Interviewer: A lysine on the target's first helix sits among several acidic side chains of a nanobody. The target is a MurR/RpiR family transcriptional regulator from Bacilli, possibly just one domain, and both chains are numbered sequentially.

Target: MSHNYLQKLLFPRRKHFNDTENLIADHLLKLGGDVVNKTLSSLSEEIGVSEATIFKFVKKIGFEGFQNFRISKFLLLQTSEKIFHTRVN

Starting nanobody: EVQLVESGGGTVQPGGSLRLSCEVSGTGFSILVMGWDRQAPGKQRELVATISNEGDTGYADSVKGRFAISRDKDKNTVYLEMNNLKPEDTAVYYCDVVYRIPRTLLVAESWGQGTQVTVSS

Folding the sequences together gives this model.
């Protein structure tokens, strides 16, 4: 199981991030699956950056928007069980 | 649906080389990043190498300078050149793809079934 797909998206791109983007990236990685319970407003407060900045970052790494990011994260947690079960044999 | 087929695993002596390949097939997706994980007996699955759709690469510290990731854009195929192999590199290696589905606008991840790499003296 890998709920670390975000790490894989970020890893090759990190060298192009500014300080603010690195703060967002680090916070999102620390949250892991808990991000599905967050709003842009709550993340903005936790990280100390604007909602617009977080939205732009999420788009930069490949998501259509913050809602798509949360839904994709939720669905990946649900579907990774299927992939692991097909490999057990 | 996205399908991944890994190949190129095997058994080699320490210091040997292997080249892993992974062909990603299917329609209705845009690849964001491709890469390789590995899982050794009794250990957690770990990231080995990644390559973005823009061509940027990332490597785990344990493999830097010995492994090289590349891709063939025409065939949606990713390669891992593994040189100077060590017993510590023994693991099942999994091809991995993170992609976006244009119809749903969602991001998903898929893995292959894995290929065994064994480095024994």
């Amino acid at each position: 199981m890998s709920h670390n797909y975000l790490q894989k998206l970020l890893f090759p791109r990190r060298k192009h991030f500014n300080d603010t983007e690195n703060l967002i990236a680090d916070h999102l990685l620390k949250l892991g699956g808990d991000v599905v319970n967050k709003t842009l407003s709550s993340l903005s407060e936790e990280i100390g950056v604007s909602e617009a900045t977080i939205f732009k970052f999420v788009k930069k790494i490949g998501f259509e928007g913050f809602q798509n990011f949360r839904i994709s994260k939720f669905l990946l947690l649900q579907t990774s069980e299927k992939i692991f079960h097909t490999r057990v044999n | 649906e996205v399908q991944l087929v890994e190949s190129g695993g095997g058994t080699v002596q320490p210091g040997g080389s292997l080249r892993l390949s992974c062909e990603v097939s299917g329609t209705g997706f845009s690849i964001l990043v491709m890469g390789w994980d590995r899982q050794a007996p009794g250990k957690q699955r770990e990231l080995v190498a990644t390559i973005s759709n823009e061509g940027d690469t990332g490597y785990a510290d344990s493999v830097k300078g010995r492994f090289a990731i590349s891709r063939d854009k025409d065939k949606n195929t990713v390669y891992l050149e593994m040189n100077n192999l060590k017993p510590e590199d023994t693991a099942v290696y999994y091809c991995d793809v993170v992609y976006r589905i244009p119809r749903t606008l969602l991001v998903a991840e898929s893995w292959g079934q894995g290929t065994q790499v064994t480095v024994s003296s």

What surrounds that lysine?

Designer: It is the target's Lys8, salt-bridged to the binder's Asp37, Asp96 and Glu109. Nearby, the target offers Tyr5, Leu9, Phe11 and Pro12 for packing, then basic Arg13 and Lys15. Structures and binding effects here are computed, so treat them as plausible estimates rather than measurements.

Interviewer: I'll name each nanobody substitution with the target residues the original touches. Take valine 33 to isoleucine (Lys8, Leu9), aspartate 56 to glutamate (Pro12, Lys15, His16), arginine 100 to proline (Glu64) and valine 107 to isoleucine (Tyr5, Phe63, Ser72). Is that deleterious?

Designer: Yes, severely, the prediction says. No reliable pose emerges. Longer side chains may crowd the interface and proline may constrain CDR3, but their effects can't be separated.

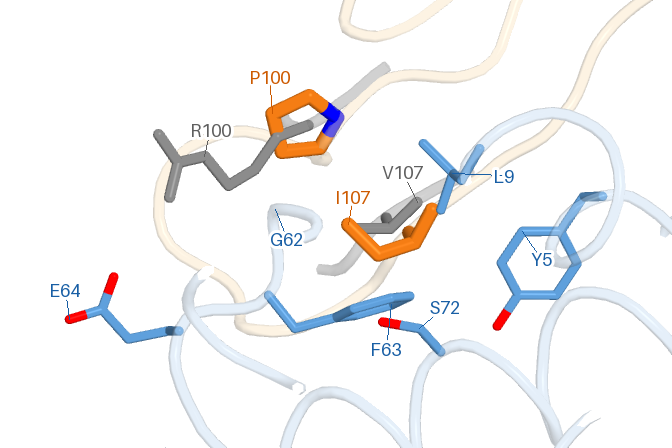
Valine 107 to isoleucine and arginine 100 to proline, overlaid on the earlier pose near target Tyr5, Phe63 and Glu64, with old side chains gray, new ones orange and target residues blue. Only one of the repeated predictions is pictured each time, with dashes for its possible hydrogen bonds; the discussion ignores those that don't recur across predictions.

Interviewer: Do valine 98 to tryptophan, against Tyr5 and Leu9, and threonine 104 to glutamate, grazing Asn68, compromise binding?

Designer: Yes, predicted binding falls sharply, with no trustworthy placement. Tryptophan may be too bulky for that spot.

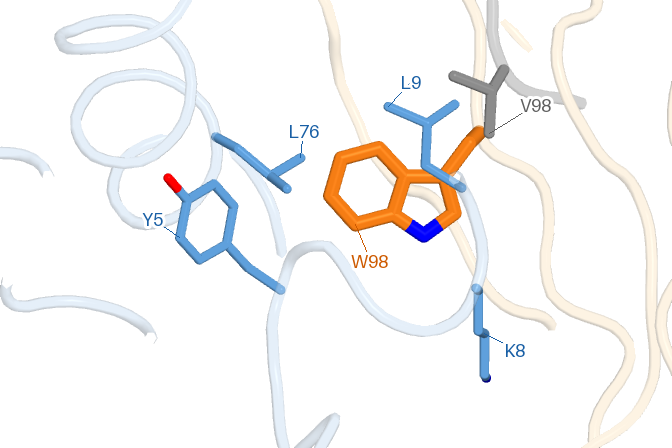
Valine 98 to tryptophan near target Tyr5, Lys8 and Leu9.

Interviewer: Following glycine 58 to alanine, skimming Phe11 and Pro12, and valine 98 to isoleucine, against Tyr5 and Leu9, how does the mutant compare?

Designer: It is predicted to bind better and becomes the baseline. The binder's Ala58 settles against Phe11 and Pro12, and Ile98 adds Lys8, which Val33 and Thr50 release. Each substitution adds a single carbon, plausibly filling small gaps.

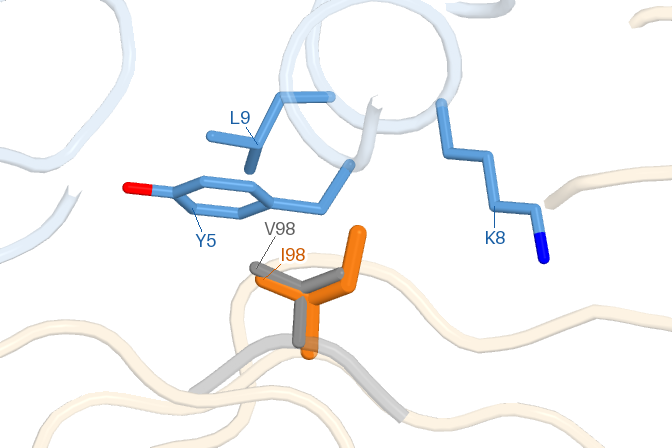
Valine 98 to isoleucine beside target Tyr5, Lys8 and Leu9.

Interviewer: Leucine 105 to histidine changes a residue touching Glu64 and Asn68; glutamate 109 to tyrosine, one touching Tyr5 and salt-bridging Lys8. Should I expect a boost?

Designer: No, expect little change, so the baseline stays. Histidine keeps leucine's contacts, while tyrosine lies against Tyr5 and Lys8. That packing may offset the lost salt bridge.

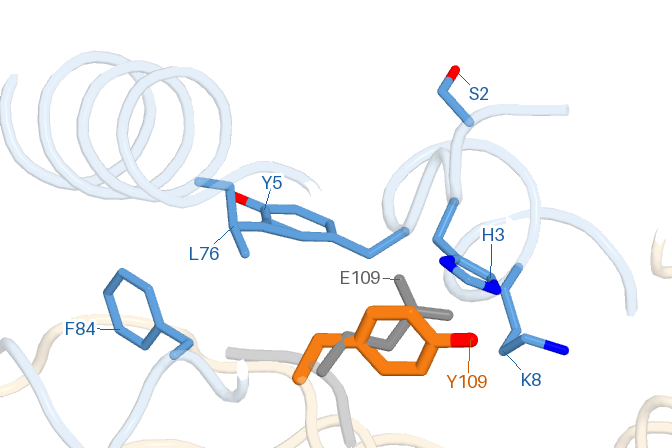
Glutamate 109 to tyrosine near target Tyr5 and Lys8.

Interviewer: Does it bind better with glutamate 54 to tyrosine, at the Arg13 salt bridge, and serine 110 to tyrosine, just reaching Val88?

Designer: No, worse in the prediction. The binder's Tyr54 finds no lasting partner and Ser52 loses Arg13. Tyr110 meets target Ile83, apparently without compensating.

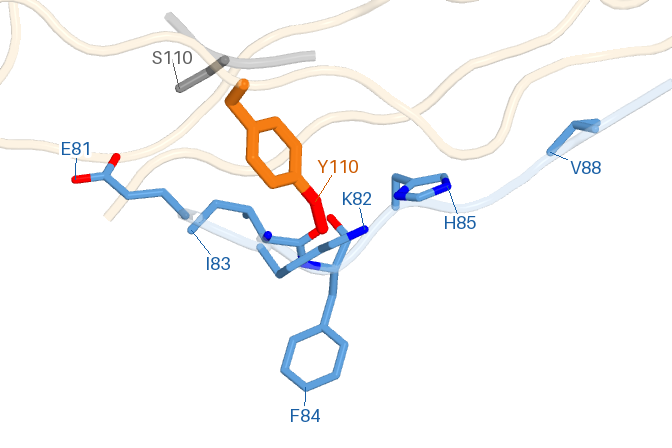
Serine 110 to tyrosine near target Ile83 and Val88.

Interviewer: Consider glutamate 54 to aspartate (Arg13), threonine 104 to serine (lightly, Asn68) and valine 107 to tryptophan (Tyr5, Phe63, Ser72). Does this mutant hold on more tightly?

Designer: Seemingly not; its modelled grip loosens drastically, leaving no dependable pose. Tryptophan, the largest change, is my suspect.

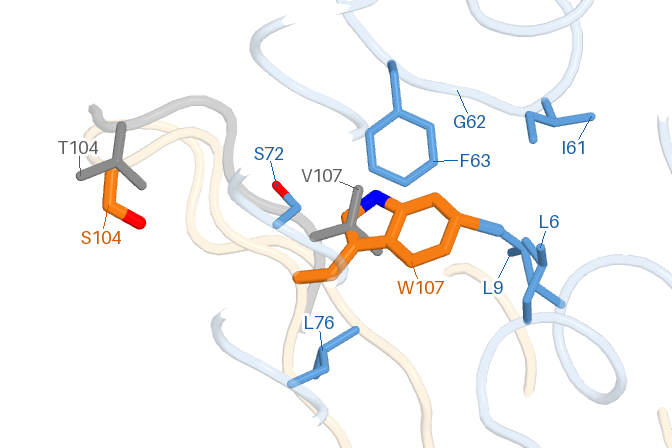
Valine 107 to tryptophan and threonine 104 to serine, with target Phe63 and Ser72.

Interviewer: Are alanine 58 to serine, against Phe11 and Pro12, and arginine 100 to glutamine, now hydrogen-bonded to Gly62's backbone, deleterious?

Designer: Yes, strongly, by prediction, and the pose becomes uncertain. A hydroxyl may suit that nonpolar patch poorly, though serine isn't tested alone.

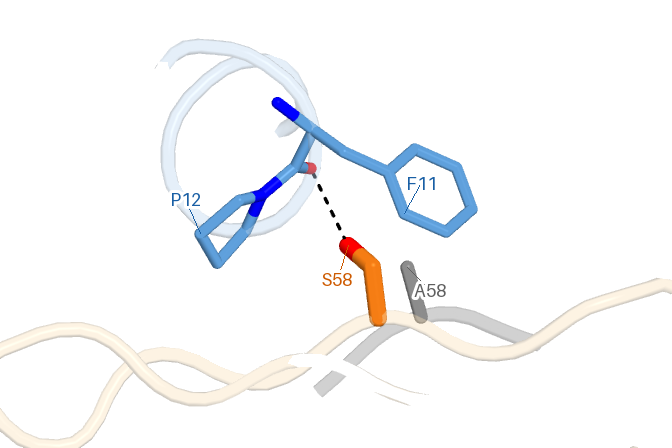
Alanine 58 to serine beside target Phe11 and Pro12.

Interviewer: Take valine 33 to alanine (Leu9), serine 52 to alanine (Pro12, Arg13), threonine 57 to alanine (faintly, Pro12 and Lys15) and glutamate 109 to tyrosine (Tyr5, Lys8). Do they compromise binding?

Designer: No, they're a predicted improvement, and all carry forward. The alanines keep their predecessors' contacts, Tyr109 spans target Tyr5, Lys8 and Leu76, and the binder's Thr50 gains Phe11 and a hydrogen bond to Lys8's backbone. Smaller side chains may allow closer seating; the tyrosine brought no gain in its earlier pairing.

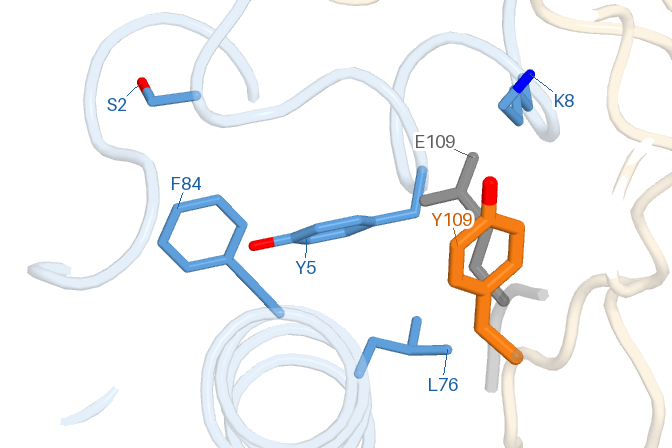
Glutamate 109 to tyrosine with target Tyr5, Lys8 and Leu76.

Interviewer: After leucine 32 to aspartate (Leu9, Arg13, Gly62), alanine 108 to tyrosine (marginally, Leu76) and tyrosine 109 to tryptophan (Tyr5, Lys8, Leu76), how does it compare?

Designer: Predicted binding is far worse. Aspartate gains an Arg13 salt bridge, tyrosine meets His85, and tryptophan trades Leu76 for His3 and Asn4. However, the binder's Ala33 and Ile98 both lose Leu9. A charge beside that hydrophobic residue may cost more than the bridge repays.

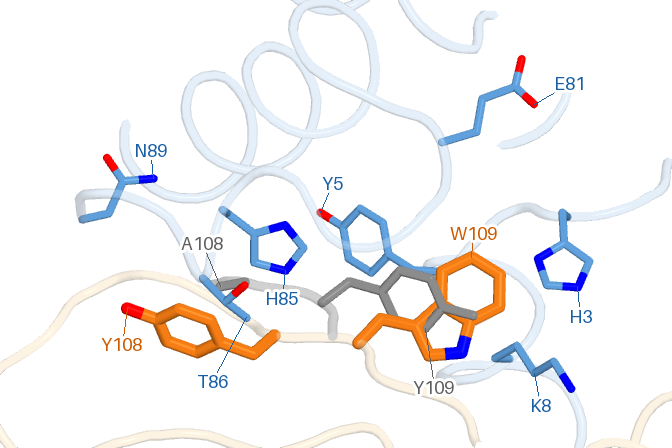
Tyrosine 109 to tryptophan and alanine 108 to tyrosine near target His3, Tyr5, Lys8 and His85.

Interviewer: Should I expect a boost from leucine 32 to glutamine (Leu9, Arg13, Gly62), threonine 50 to tyrosine (Lys8, Phe11, Pro12), arginine 100 to asparagine (Gly62) and valine 107 to tyrosine (Phe63, Ser72)?

Designer: No, expect a decline. The pose shifts, perhaps to accommodate the rings. The binder's Tyr107 bonds to Gly62's backbone, but Gln32 loses Leu9, Tyr50 lacks threonine's hydrogen bond, Asn100 disengages and Asp56 releases Lys15.

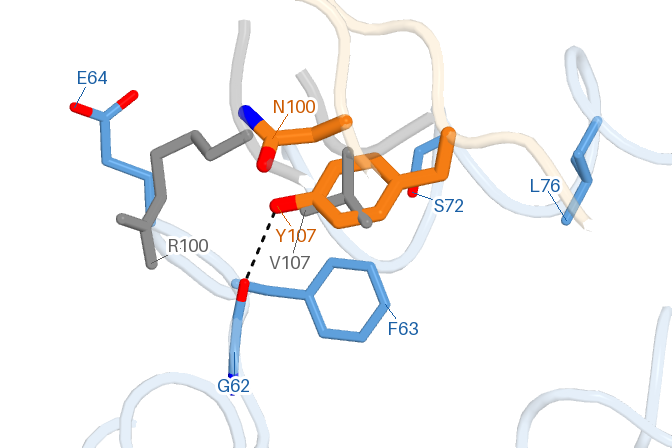
Valine 107 to tyrosine and arginine 100 to asparagine near target Gly62, Phe63 and Ser72.

Interviewer: Is binding better with isoleucine 51 to methionine (slightly, Pro12), glutamate 54 to glutamine (Arg13) and leucine 106 to arginine (Ile71, Leu75)?

Designer: No, it's computed to be worse. Methionine stays peripheral, glutamine only brushes Arg13, and arginine leaves its hydrophobic partners for Val88. Both the lost charge pairing and the lost packing could contribute.

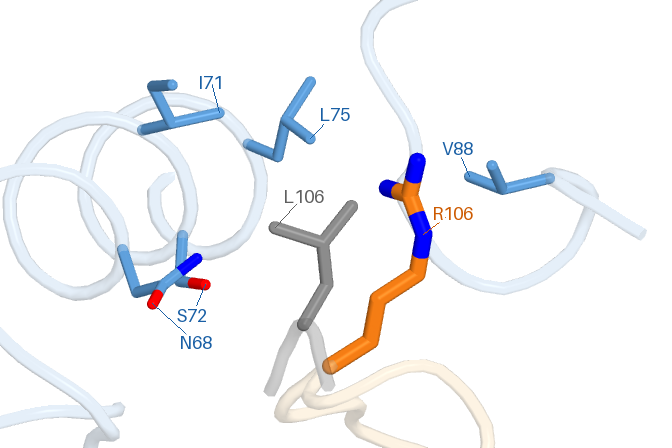
Leucine 106 to arginine with target Ile71, Leu75 and Val88.

Interviewer: Take aspartate 56 to glutamate (Lys15, His16), aspartate 96 to leucine (Lys8), leucine 106 to glycine (Ile71, Leu75) and tyrosine 109 to serine (Tyr5, Lys8, Leu76). Is the grip tighter?

Designer: Seemingly not; it is predicted to be much looser, without a credible pose. Removing a partner for Lys8's charge along with two large packing side chains probably takes away too much.

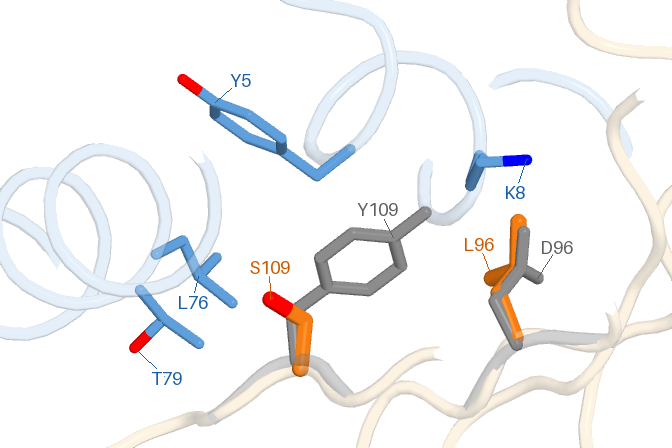
Tyrosine 109 to serine and aspartate 96 to leucine, overlaid on the earlier pose near target Tyr5, Lys8 and Leu76.

Interviewer: Are leucine 32 to phenylalanine (Leu9, Arg13, Gly62), aspartate 96 to glutamate (Lys8) and isoleucine 98 to leucine (Lys8, Leu9) deleterious?

Designer: Yes, the predicted loss is large, and no convincing complex forms. Charge and hydrophobicity are preserved, which suggests that shape matters around target Lys8 and Leu9.

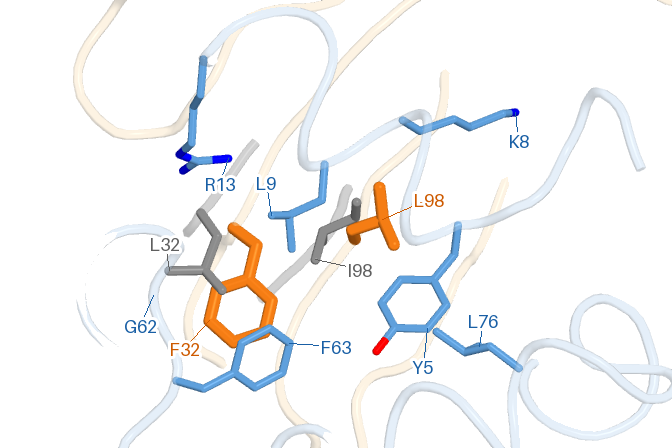
Leucine 32 to phenylalanine and isoleucine 98 to leucine around target Lys8 and Leu9.

Interviewer: Do arginine 100 to glutamine, at Gly62's backbone, and tyrosine 109 to tryptophan, against Tyr5, Lys8 and Leu76, compromise binding?

Designer: Yes, according to the prediction. Glutamine keeps the hydrogen bond, but tryptophan exchanges Leu76 for His3. The binder's Ala33 loses Leu9 and Asp56 its Lys15 salt bridge, so the larger ring may disturb the seating.

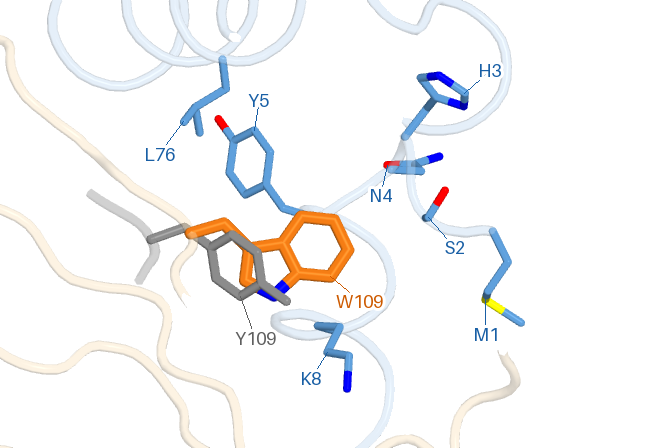
Tyrosine 109 to tryptophan near target His3, Tyr5, Lys8 and Leu76.

Interviewer: Following glutamate 54 to aspartate, at the Arg13 salt bridge, and arginine 100 to valine, at the Gly62 hydrogen bond, how does it compare?

Designer: It is modelled to bind comparably, and the baseline stays. Both interactions disappear, while the binder's Asn53 picks up a hydrogen bond to Arg13. Neither seems indispensable.

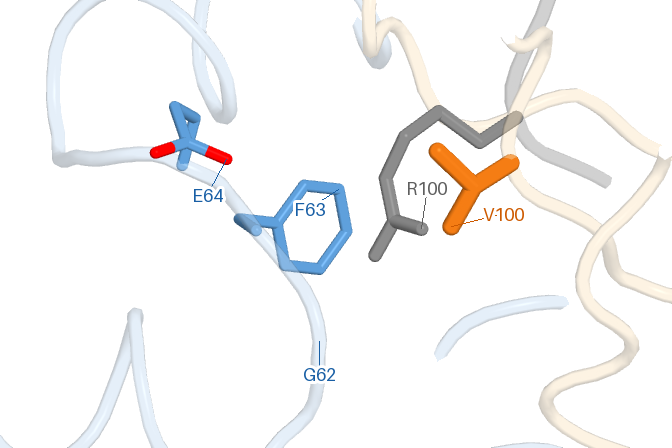
Arginine 100 to valine near target Gly62 and Glu64.

Interviewer: Should I expect a boost from aspartate 56 to asparagine (Lys15, His16) and valine 107 to methionine (Phe63, Ser72)?

Designer: No, expect a steep decline. Asparagine keeps the His16 hydrogen bond but cannot salt-bridge Lys15. Methionine extends to Gly62, and the binder's Leu32 and Ala33 lose Leu9. Lost charge and added length are both plausible causes.

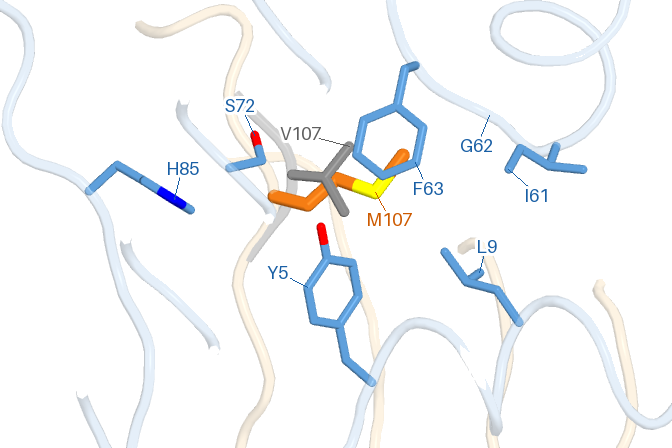
Valine 107 to methionine near target Gly62, Phe63 and Ser72.

Interviewer: Does it bind better with leucine 32 to methionine (Leu9, Arg13, Gly62), arginine 100 to lysine (Gly62) and tyrosine 109 to arginine (Tyr5, Lys8, Leu76)?

Designer: No, predicted binding is worse. Methionine preserves its contacts and lysine adds a Glu64 salt bridge. Arginine, though, gives up the aromatic packing and puts positive charge near Lys8, where repulsion is likely.

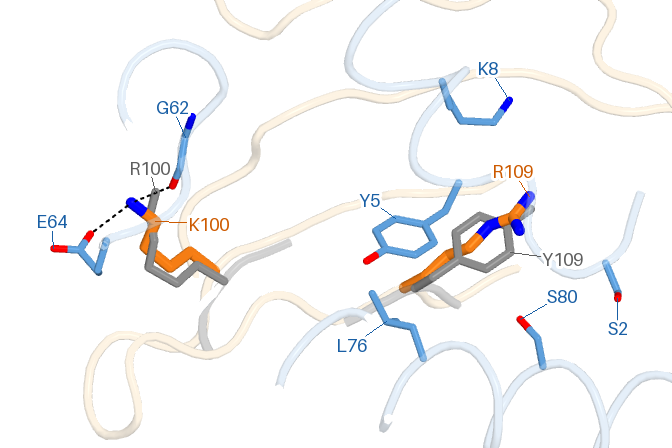
Tyrosine 109 to arginine and arginine 100 to lysine near target Lys8 and Glu64.

Interviewer: Consider asparagine 53 to threonine (lightly, Arg13), arginine 100 to leucine (Gly62) and proline 102 to arginine (no stable partner). Does this mutant hold on more tightly?

Designer: Seemingly yes, in the prediction, and it becomes the baseline. The new residues make little or no contact, so they don't explain the gain directly. Elsewhere, the binder's Tyr109 hydrogen-bonds to Lys8 and Leu106 reaches Asn68, while they release Leu76 and Leu75 respectively. CDR3 may settle differently.

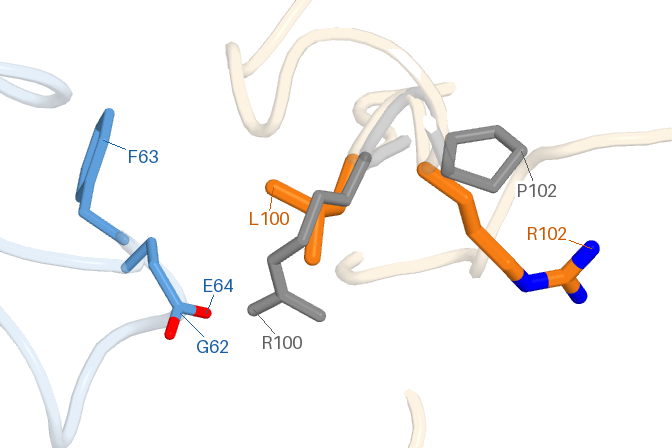
Arginine 100 to leucine and proline 102 to arginine, with target Gly62, Phe63 and Glu64.

Interviewer: Are threonine 50 to tryptophan (Lys8, Phe11, Pro12), alanine 57 to serine (faintly, Pro12 and Lys15) and valine 107 to leucine (Phe63, Ser72) deleterious?

Designer: Yes, predicted binding drops. Leucine keeps valine's contacts and Ser57's backbone bonds to Lys15, but tryptophan forfeits the hydrogen bond to Lys8's backbone. The binder's Ala33 loses Leu9, Ala58 loses Pro12 and Asp56 its salt bridge, suggesting that bulk pries this face away.

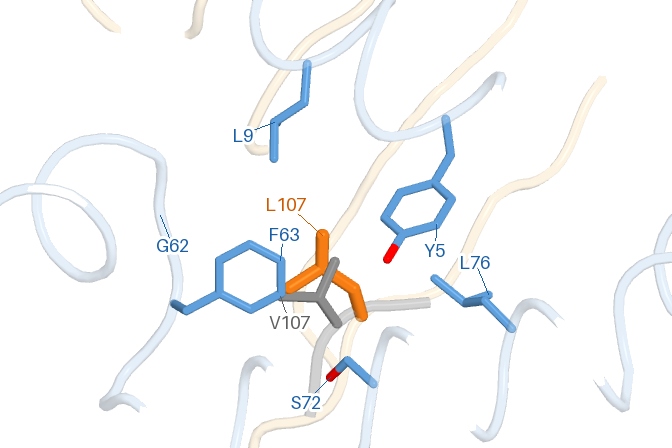
Valine 107 to leucine near target Phe63 and Ser72.

Interviewer: Which design is best overall?

Designer: The one combining Ala33, Ala52, Thr53, Ala57, Ala58, Ile98, Leu100, Arg102 and Tyr109. It is predicted to bind far better than the start, with moderate confidence in its interface.

Final nanobody: EVQLVESGGGTVQPGGSLRLSCEVSGTGFSILAMGWDRQAPGKQRELVATIATEGDAAYADSVKGRFAISRDKDKNTVYLEMNNLKPEDTAVYYCDVIYLIRRTLLVAYSWGQGTQVTVSS

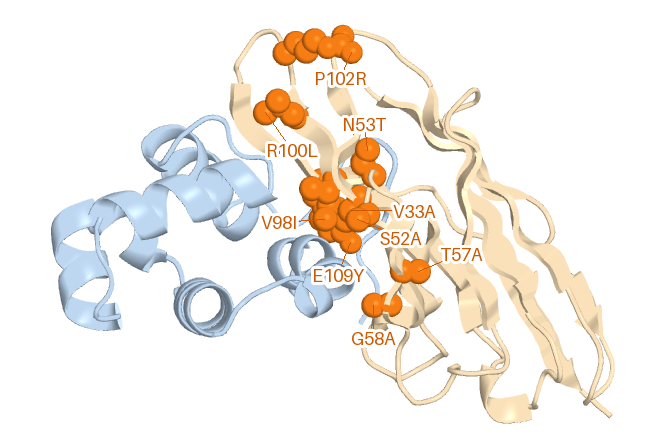
The final complex, with target pale blue, binder pale orange and side chains differing from the start as orange spheres.

Interviewer: So what does this target want?

Designer: The predictions favor surrounding target Lys8 with the binder's acidic Asp37 and Asp96, plus Ile98 and Tyr109, which also cover Tyr5. Target Leu9 suits the binder's hydrophobic Leu32, Ala33 and Ile98, while Phe11 and Pro12 suit compact residues like Thr50 and Ala58. The binder's Asp56 answers Lys15 and His16; its Glu54 bridge to Arg13 looks more negotiable. In CDR3, Leu106 and Val107 supply nonpolar contact with target Ile71 and Phe63, and position 100 needs no charge.

Substitutions come in groups, so individual blame is tentative. Still, the predictions favor avoiding large rings at binder positions 50 and 98, anything bigger than valine at 107, polar residues at 32, loss of the aspartate at 56, and positive charge facing the target's Lys8.